How does a small helical protein grip a surface that mixes oily side chains, charged groups and exposed backbone? Covering the oily parts is favorable, but each polar group buried along the way gives up its water and needs a new partner. That is the problem posed by this site on an AB hydrolase-1 domain-containing protein from Kordiimonas sediminis.

The target sequence, which may be one domain of the protein: MGGHSLGGHLSSVFSALFPEKIDGIVHIACSFPFKGAYPGRTGRQIGLLCNLIPLFGLFWGYYPGKLVGFGGNEYLGVMQDWRMWARSGCFDTADFKDINQKMSNFTGQVVSIRMDQDDYATDQGLELAVSGFTAAKVDRVQLTEEHQGKYLGHFNWAKKPKGVAQSISDWISKTGEEQG

The starting design, a 76-residue minibinder with three helices: DDEDVVQRIFAQMDRFQQAAFYLYRKGALTEEDIDELFSLMEKIFQSIRDGDVPESIALLDELREFAKRVLRRAAQ

Folding the sequences together gives this model.
Amino acid sequence: MGGHSLGGHLSSVFSALFPEKIDGIVHIACSFPFKGAYPGRTGRQIGLLCNLIPLFGLFWGYYPGKLVGFGGNEYLGVMQDWRMWARSGCFDTADFKDINQKMSNFTGQVVSIRMDQDDYATDQGLELAVSGFTAAKVDRVQLTEEHQGKYLGHFNWAKKPKGVAQSISDWISKTGEEQG
Amino acid sequence: DDEDVVQRIFAQMDRFQQAAFYLYRKGALTEEDIDELFSLMEKIFQSIRDGDVPESIALLDELREFAKRVLRRAAQ
């Protein structure tokens, strides 16, 4: 399992719910969105977005099926979970509790791939994203100009993702040799 | 173009994980659906390891068809 930012956080929730079905998790630029982990303007912007998300439900309910296809109601639910994470600093949602504790049941491997110029990342946010994996092997990979050239941001890494792809390949090969 | 494929892989995986999580919250995913999702995701990461672009594209198509099948069933 794995993903970029929100997708990585959802992969972590799935690992907490199904620890025996998942061998490994890939986080790409996964800094947890807790507003308290972001001092100053960024933290205030996270707080503002949290206040606006209930309003998105009104607009999103207007668009589903016609404009977005299968994704309309799924986005609203995921945004509501993101709001709870941003306010609480933990992975709990309305439907799934004690997720941070359940992450300790995952005994596989995690790689946290981090971009040197990610403006949406803080040290606290990056560690909050993996802190629940107390029984897993967590590898932390910081990508620099040597790995990605100038493509070291939260989103633009994907334009030239050579370093990210190599880090995933190396990590998978390493865990395959260790048999998991 | 090969860099564009990697970008598309992660964008599609993220979108489908969001949809799968929503469907799981609604009780619309079976155990077999969860197994299929996790297997597809693992195969996609293995295709990235191997640099196998045609396999990665084929796996994204399988993931899309999986999502359509589950959404259609959930709408019944």

All structures here are computed, as is whether a change raises or lowers binding, and no experiment has checked them. Each step makes one or more swaps in the binder and is compared with the baseline, the best design up to that point.

What does Arg25His do in the binder's first helix?

Prediction: It is expected to hurt binding badly. Arg25 forms salt bridges with the target's Asp81 and Asp95, hydrogen-bonds to the backbone of Gly77 and rests against Phe96. With histidine, the complex cannot be modelled reliably. Shorter and mostly uncharged, histidine probably cannot satisfy this acidic patch. Arg25 stays.

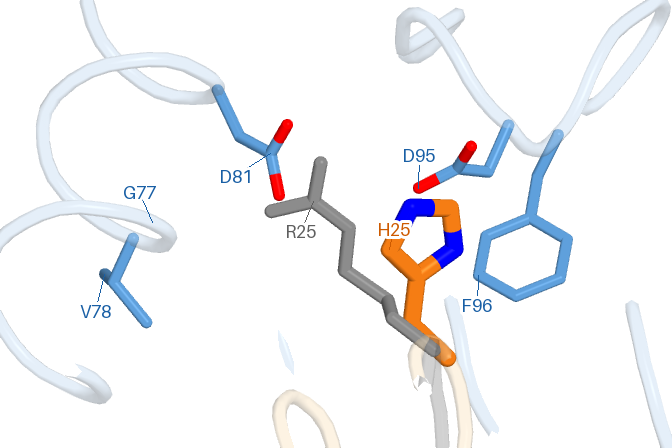
Arg25His, overlaid on the baseline's pose near the target's Asp81, Asp95 and Phe96, with the old side chain gray, the new one orange and target residues blue. Throughout, dashed lines are the polar contacts of just the one model drawn; the description keeps to bonds found in a majority of the models.

How does the first helix respond to Phe21Met/Tyr24Val?

Prediction: The pair is predicted to diminish binding sharply. Binder Phe21 lies against the target's Leu10, Val13, Phe14 and Phe96, while binder Tyr24 covers the target's Leu17, Phe18 and Phe96. The variant has no dependable placement. Removing both rings plausibly leaves this hydrophobic patch underfilled, though neither swap can be blamed alone. Both are dropped.

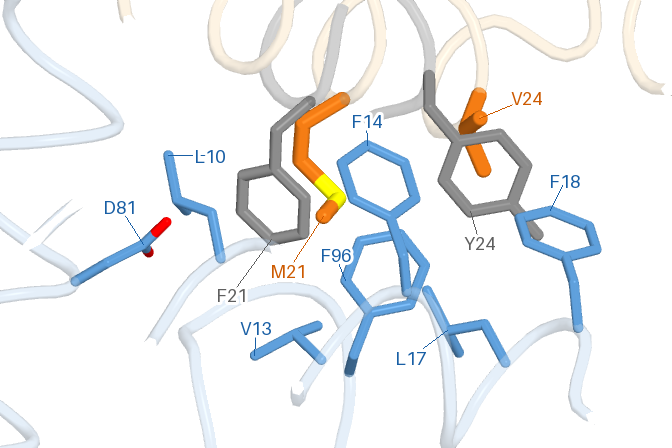
Phe21Met/Tyr24Val among the target's Leu10, Val13, Phe14, Leu17, Phe18 and Phe96.

What about Tyr22Phe/Ile34Tyr?

Prediction: A large loss of binding is expected. Tyr22, on the first helix, meets the target's Asn73 and Glu74, and Ile34, on the second, meets the target's Phe18 and Lys21. The new binding arrangement is uncertain. One swap removes a hydroxyl beside polar residues and the other adds a bulky ring, so either could be responsible. The baseline is unchanged.

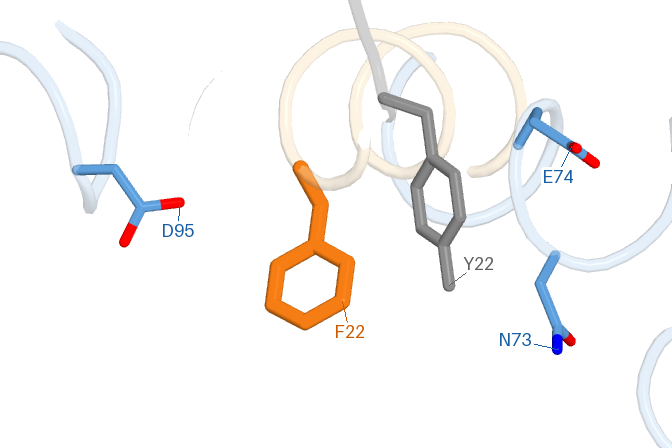
Tyr22Phe, overlaid on the baseline's pose beside the target's Asn73, Glu74 and Asp95.

Where does Gln18Glu/Arg49Thr lead?

Prediction: This combination is expected to hurt. Binder Gln18 sits among the target's Leu6, Leu10, Tyr75 and Val78. Arg49, on the second helix, touches the target's Ile172 and Ser169, with a backbone hydrogen bond to the latter. No trustworthy complex emerges for the variant. A charge in oily surroundings could be costly, as could threonine's short reach. Neither swap is kept.

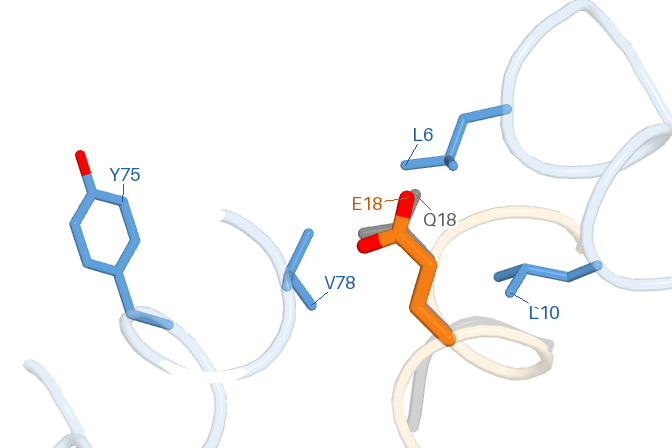
Gln18Glu with the target's Leu6, Leu10, Tyr75 and Val78.

What happens when Phe10Tyr adds a hydroxyl to the first helix?

Prediction: Binding is predicted to diminish greatly. Binder Phe10 nestles against the target's Ile28, Trp157 and Ile168, and with tyrosine the model finds no convincing fit. The hydroxyl may crowd this nonpolar pocket or be buried without a partner. Phe10 remains.

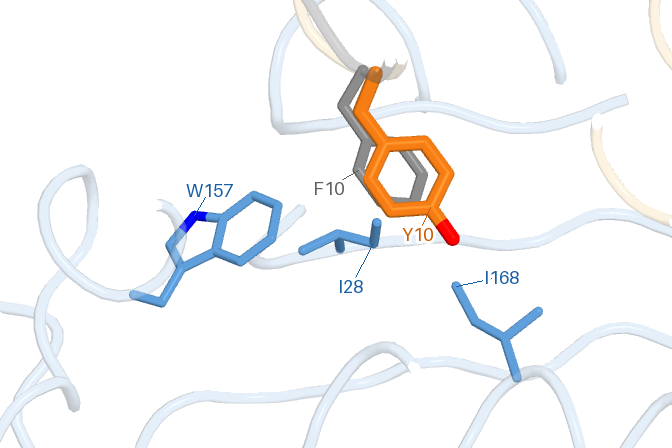
Phe10Tyr, overlaid on the baseline's pose by the target's Ile28, Trp157 and Ile168.

What follows from Glu3Asp/Arg25Lys, which preserves both charges?

Prediction: The pair is predicted to boost binding. Near the start of the binder, Asp3 keeps the contact with the target's Pro161 and adds a salt bridge to its Lys160. Lys25 loses the hydrogen bond to the target's Gly77 but still pairs with Asp81 and Asp95 and touches Phe96. The new salt bridge may contribute, although the swaps cannot be separated here. Both enter the baseline.

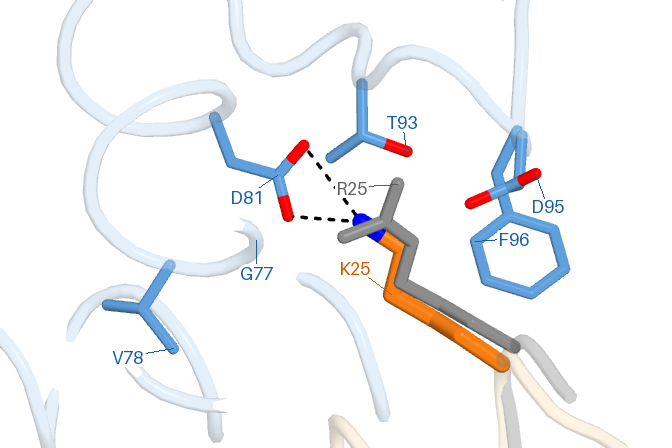
Arg25Lys near the target's Gly77, Asp81, Asp95 and Phe96.

How does the binder fare with Phe10Leu/Phe21Leu?

Prediction: These swaps are expected to hurt severely. Binder Phe10 contacts the target's Ile28, Trp157, Val164 and Ile168, and binder Phe21 occupies the patch around the target's Phe14 and Phe96. The double variant cannot be positioned with confidence. Leucine is oily but smaller and not flat, so shape probably matters at one or both sites. Both rings stay.

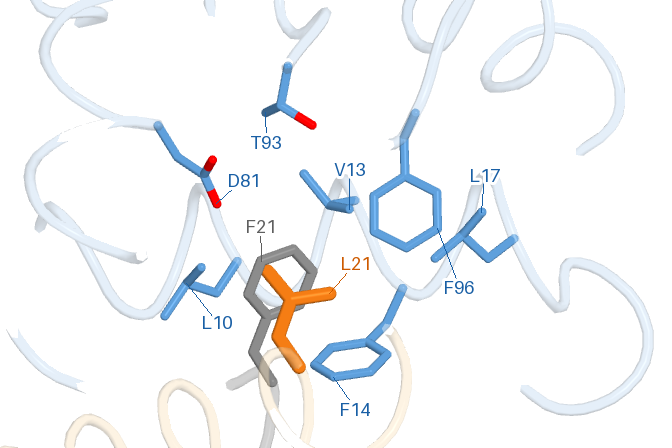
Phe21Leu amid the target's Leu10, Val13, Phe14 and Phe96.

And what of Phe21Tyr?

Prediction: It is expected to help. The ring keeps its contacts with the target's Leu10, Val13, Phe14 and Phe96, and the new hydroxyl hydrogen-bonds to the target's Asp81. The addition that fares poorly at binder position 10 finds a partner here, which likely explains the difference. Tyr21 is carried forward.

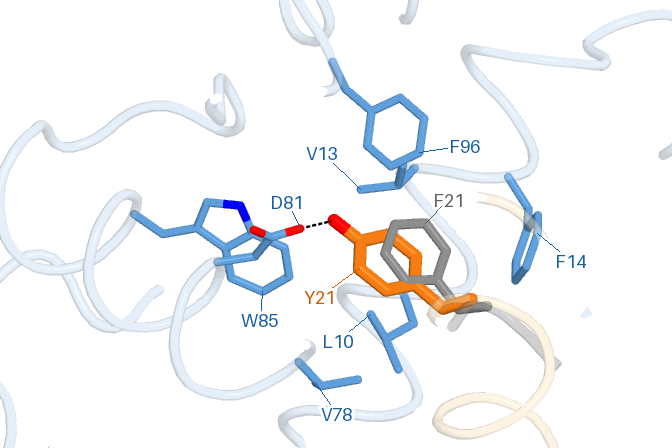
Phe21Tyr with the target's Leu10, Val13, Phe14, Asp81 and Phe96.

What does the neighboring swap Ala20Met bring?

Prediction: A boost in binding is predicted. Like alanine, methionine only grazes the target's Phe14, so its own contacts do not explain the gain. Farther along the helix, binder Val6 picks up the target's Ile168, and binder Gln7 moves from the target's Ala158 to Trp157 and Pro161. Binder Asp3 and Val6 both leave that proline. The helix may be settling differently. Met20 joins the baseline.

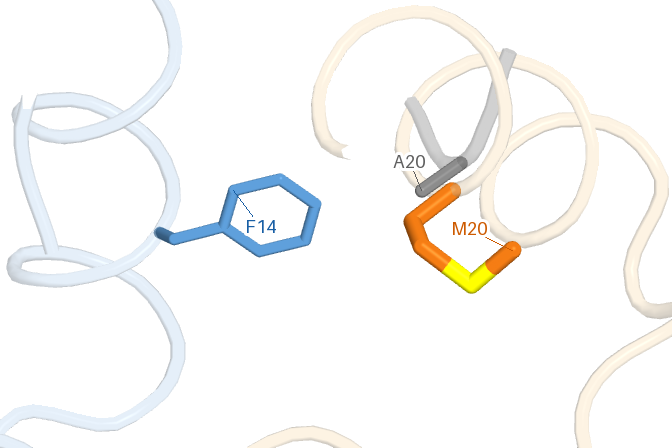
Ala20Met beside the target's Phe14.

How does Ile34Ala/Arg49Leu affect the second helix?

Prediction: Expected binding falls steeply. Binder Ile34 touches the target's Phe18 and Lys21, while Arg49 now lies along the target's Ile172 and Gly176 and hydrogen-bonds to the Ile172 backbone. The variant's position is unresolved. Alanine offers less oily surface and leucine's side chain cannot hydrogen-bond, so both are plausible causes. Neither is adopted.

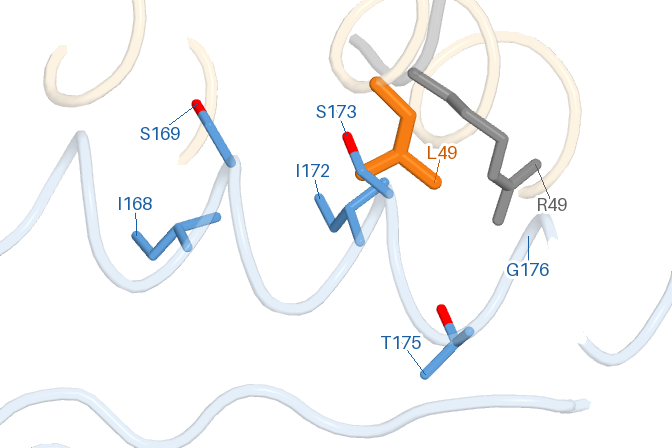
Arg49Leu, overlaid on the baseline's pose near the target's Ile172, Thr175 and Gly176.

What comes of Met20Trp?

Prediction: It is predicted to diminish binding substantially. Tryptophan presses more fully against the target's Phe14, and new contacts appear elsewhere, including a hydrogen bond from binder Gln17 to the target's Ser11. However, binder Tyr22, Met41 and Phe45 lose the target's Phe70, Met1 and Val26, respectively. The rigid ring may improve its own contact at the expense of the wider fit. Met20 stays.

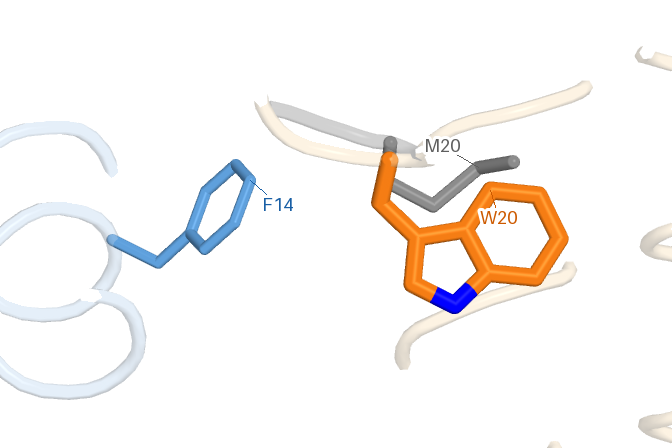
Met20Trp beside the target's Phe14.

What is the effect of Tyr22Lys?

Prediction: This swap is expected to hurt a great deal. Tyr22 spans the target's Phe70, Asn73 and Glu74, whereas lysine touches only Tyr75 and forms no salt bridge with Glu74. Binder Tyr21 also loses the target's Val13. A broad ring seems to suit this surface better than a flexible charged chain. Tyr22 is retained.

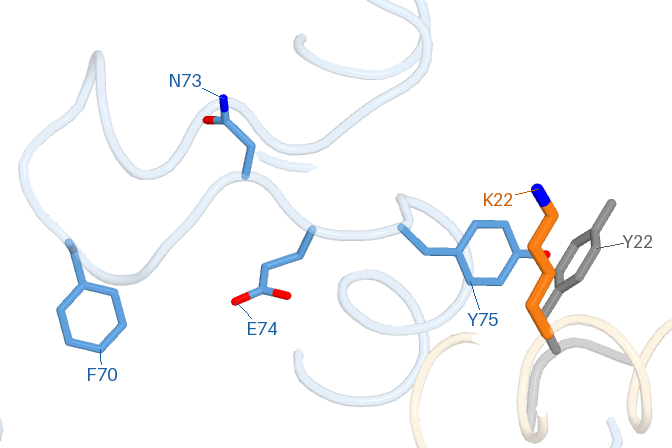
Tyr22Lys near the target's Phe70, Asn73, Glu74 and Tyr75.

How does Tyr22Phe/Arg49Phe turn out?

Prediction: Predicted binding diminishes markedly. Binder Phe22 keeps the target's Asn73 and Glu74 but loses Phe70. Phe49 gives up arginine's hydrogen bond to the target's Ile172 and lies against Ala165 and Ile168, and the binder as a whole shifts. The new ring may draw it out of register, but Tyr22Phe is not tested alone and could share the blame. The baseline stands.

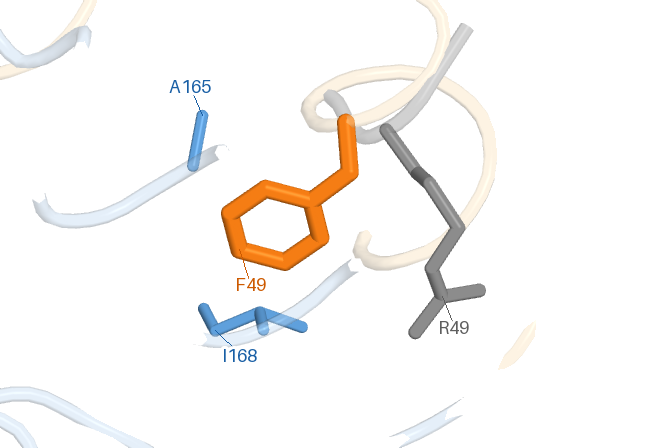
Arg49Phe by the target's Ala165 and Ile168, with the old binder overlaid on the new pose.

What does Phe45Ile do in the second helix?

Prediction: It is expected to hurt considerably. Binder Phe45 reaches the target's Met1, Val26 and Ile172, but isoleucine keeps only Ile172. Binder Phe10 also trades the target's Ile28 for Ile172, and binder Met13 loses the target's Met1. The smaller, branched side chain probably cannot span this surface or support its neighbors. Phe45 stays.

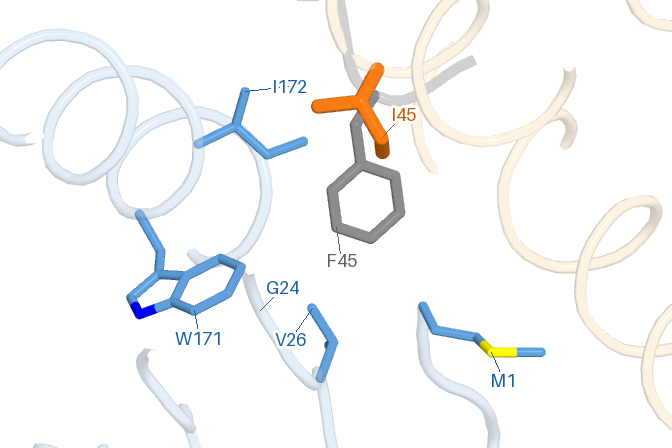
Phe45Ile with the target's Met1, Val26, Trp171 and Ile172.

What if Lys25Arg restores the original residue?

Prediction: Binding is expected to stay about level. Both side chains pair with the target's Asp81 and Asp95 and touch Phe96. Lysine hydrogen-bonds to the target's Gly77 backbone in this baseline, and arginine to its Gln80. A long, positive side chain seems to be what counts, which also cautions against crediting lysine for the earlier gain from Glu3Asp/Arg25Lys. Lys25 remains.

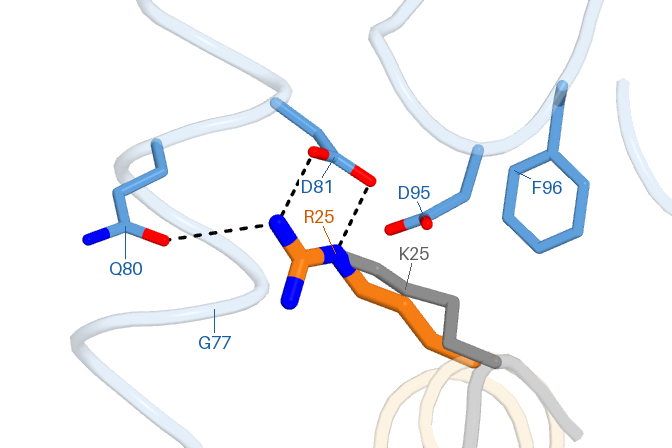
Lys25Arg near the target's Gly77, Gln80, Asp81, Asp95 and Phe96.

What results from Ala19Val/Phe38His?

Prediction: The pair is predicted to diminish binding heavily. Binder Ala19 has no stable contact, and valine only brushes the target's Phe70 and Glu74. On the second helix, Phe38 sits among the target's Met1, Phe14, Phe18, Lys21 and Ile22. Histidine hydrogen-bonds to the backbone of that lysine but otherwise keeps only Ile22. Lost hydrophobic contact is the likelier cause, though valine's part is unknown. Both are discarded.

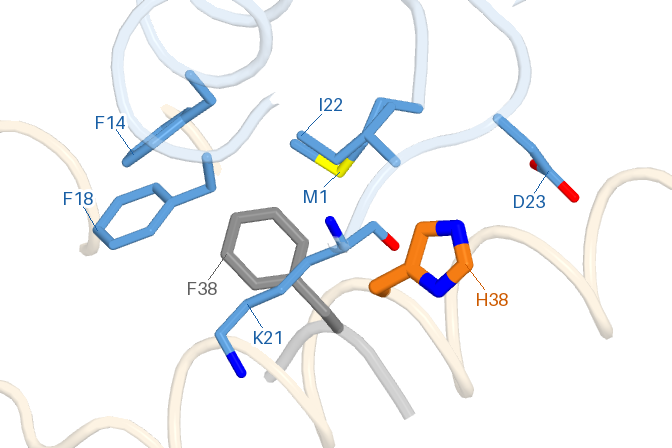
Phe38His among the target's Met1, Phe14, Phe18, Lys21 and Ile22.

How does Arg15Gln/Gln17Val play out in the first helix?

Prediction: Together they are expected to help. Binder Arg15 has no lasting contact in this baseline, whereas Gln15 touches the target's Gly65 and hydrogen-bonds to the Lys66 backbone. Binder Val17 gives up glutamine's hydrogen bonds to the target's Gly2 and Gly7 backbone, keeps Met1 and gains Leu10 and Phe14. Binder Asp14 now bonds to the target's Gly7 instead. Oily contact may thus be added while that backbone stays partnered, though neither swap earns the credit alone. Both are carried forward.

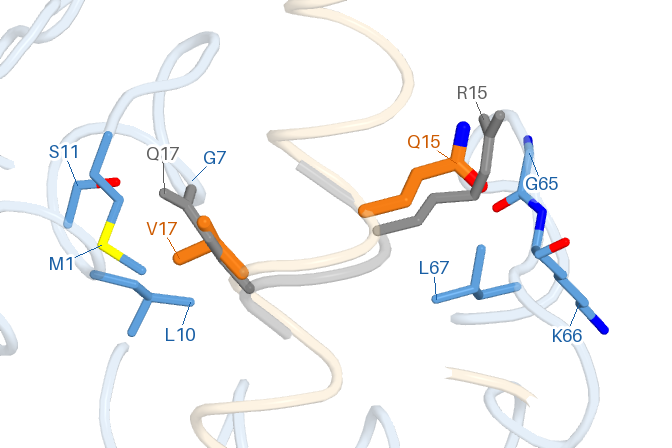
Arg15Gln/Gln17Val with the target's Met1, Gly7, Leu10, Gly65 and Lys66.

What does Gln18Asp do next door?

Prediction: A steep drop in binding is predicted. Binder Gln18 lies against the target's Leu6, Leu10 and Phe70, and the aspartate variant yields no reliable complex. As with glutamate earlier, burying a negative charge among oily residues is a likely penalty, and aspartate is shorter as well. Gln18 is kept.

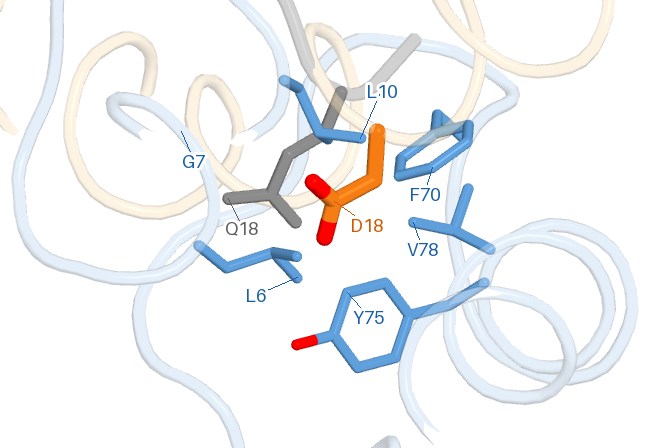
Gln18Asp, overlaid on the baseline's pose near the target's Leu6, Leu10 and Phe70.

The best design overall carries Glu3Asp/Arg15Gln/Gln17Val/Ala20Met/Phe21Tyr/Arg25Lys. It is predicted to bind far better than the starting design, and its interface is modelled with confidence.

Its sequence: DDDDVVQRIFAQMDQFVQAMYYLYKKGALTEEDIDELFSLMEKIFQSIRDGDVPESIALLDELREFAKRVLRRAAQ

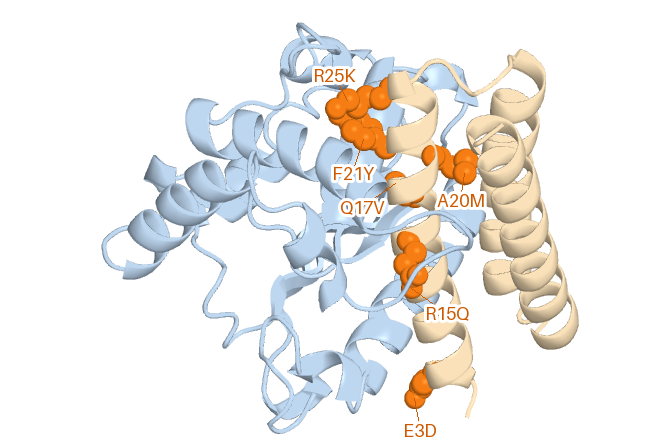
The whole final complex, with the target pale blue, the binder pale orange and side chains that differ from the start as orange spheres.

So what does this target want from a binder?

The predictions favor aromatic rings over its oily patches. In the binder, that means phenylalanine at 10 and 45, near the target's Val26, and tyrosine at 22 against the target's Phe70. Tyrosine at 21 both covers hydrophobic surface and reaches the target's Asp81. Binder position 25 needs lysine or arginine for the target's Asp81 and Asp95, while 18 does best with neutral glutamine and 20 with flexible methionine. Paired swaps give less certain support for keeping the binder's Tyr24, Ile34, Phe38 and Arg49, and for adopting Asp3, Gln15 and Val17.

The predictions argue against shrinking the rings, placing an acid at binder position 18, or using tryptophan at 20, lysine at 22 or histidine at 25. They favor adding a polar group where the target offers it a partner, as at binder position 21, and leaving it out of a nonpolar pocket like the one around position 10.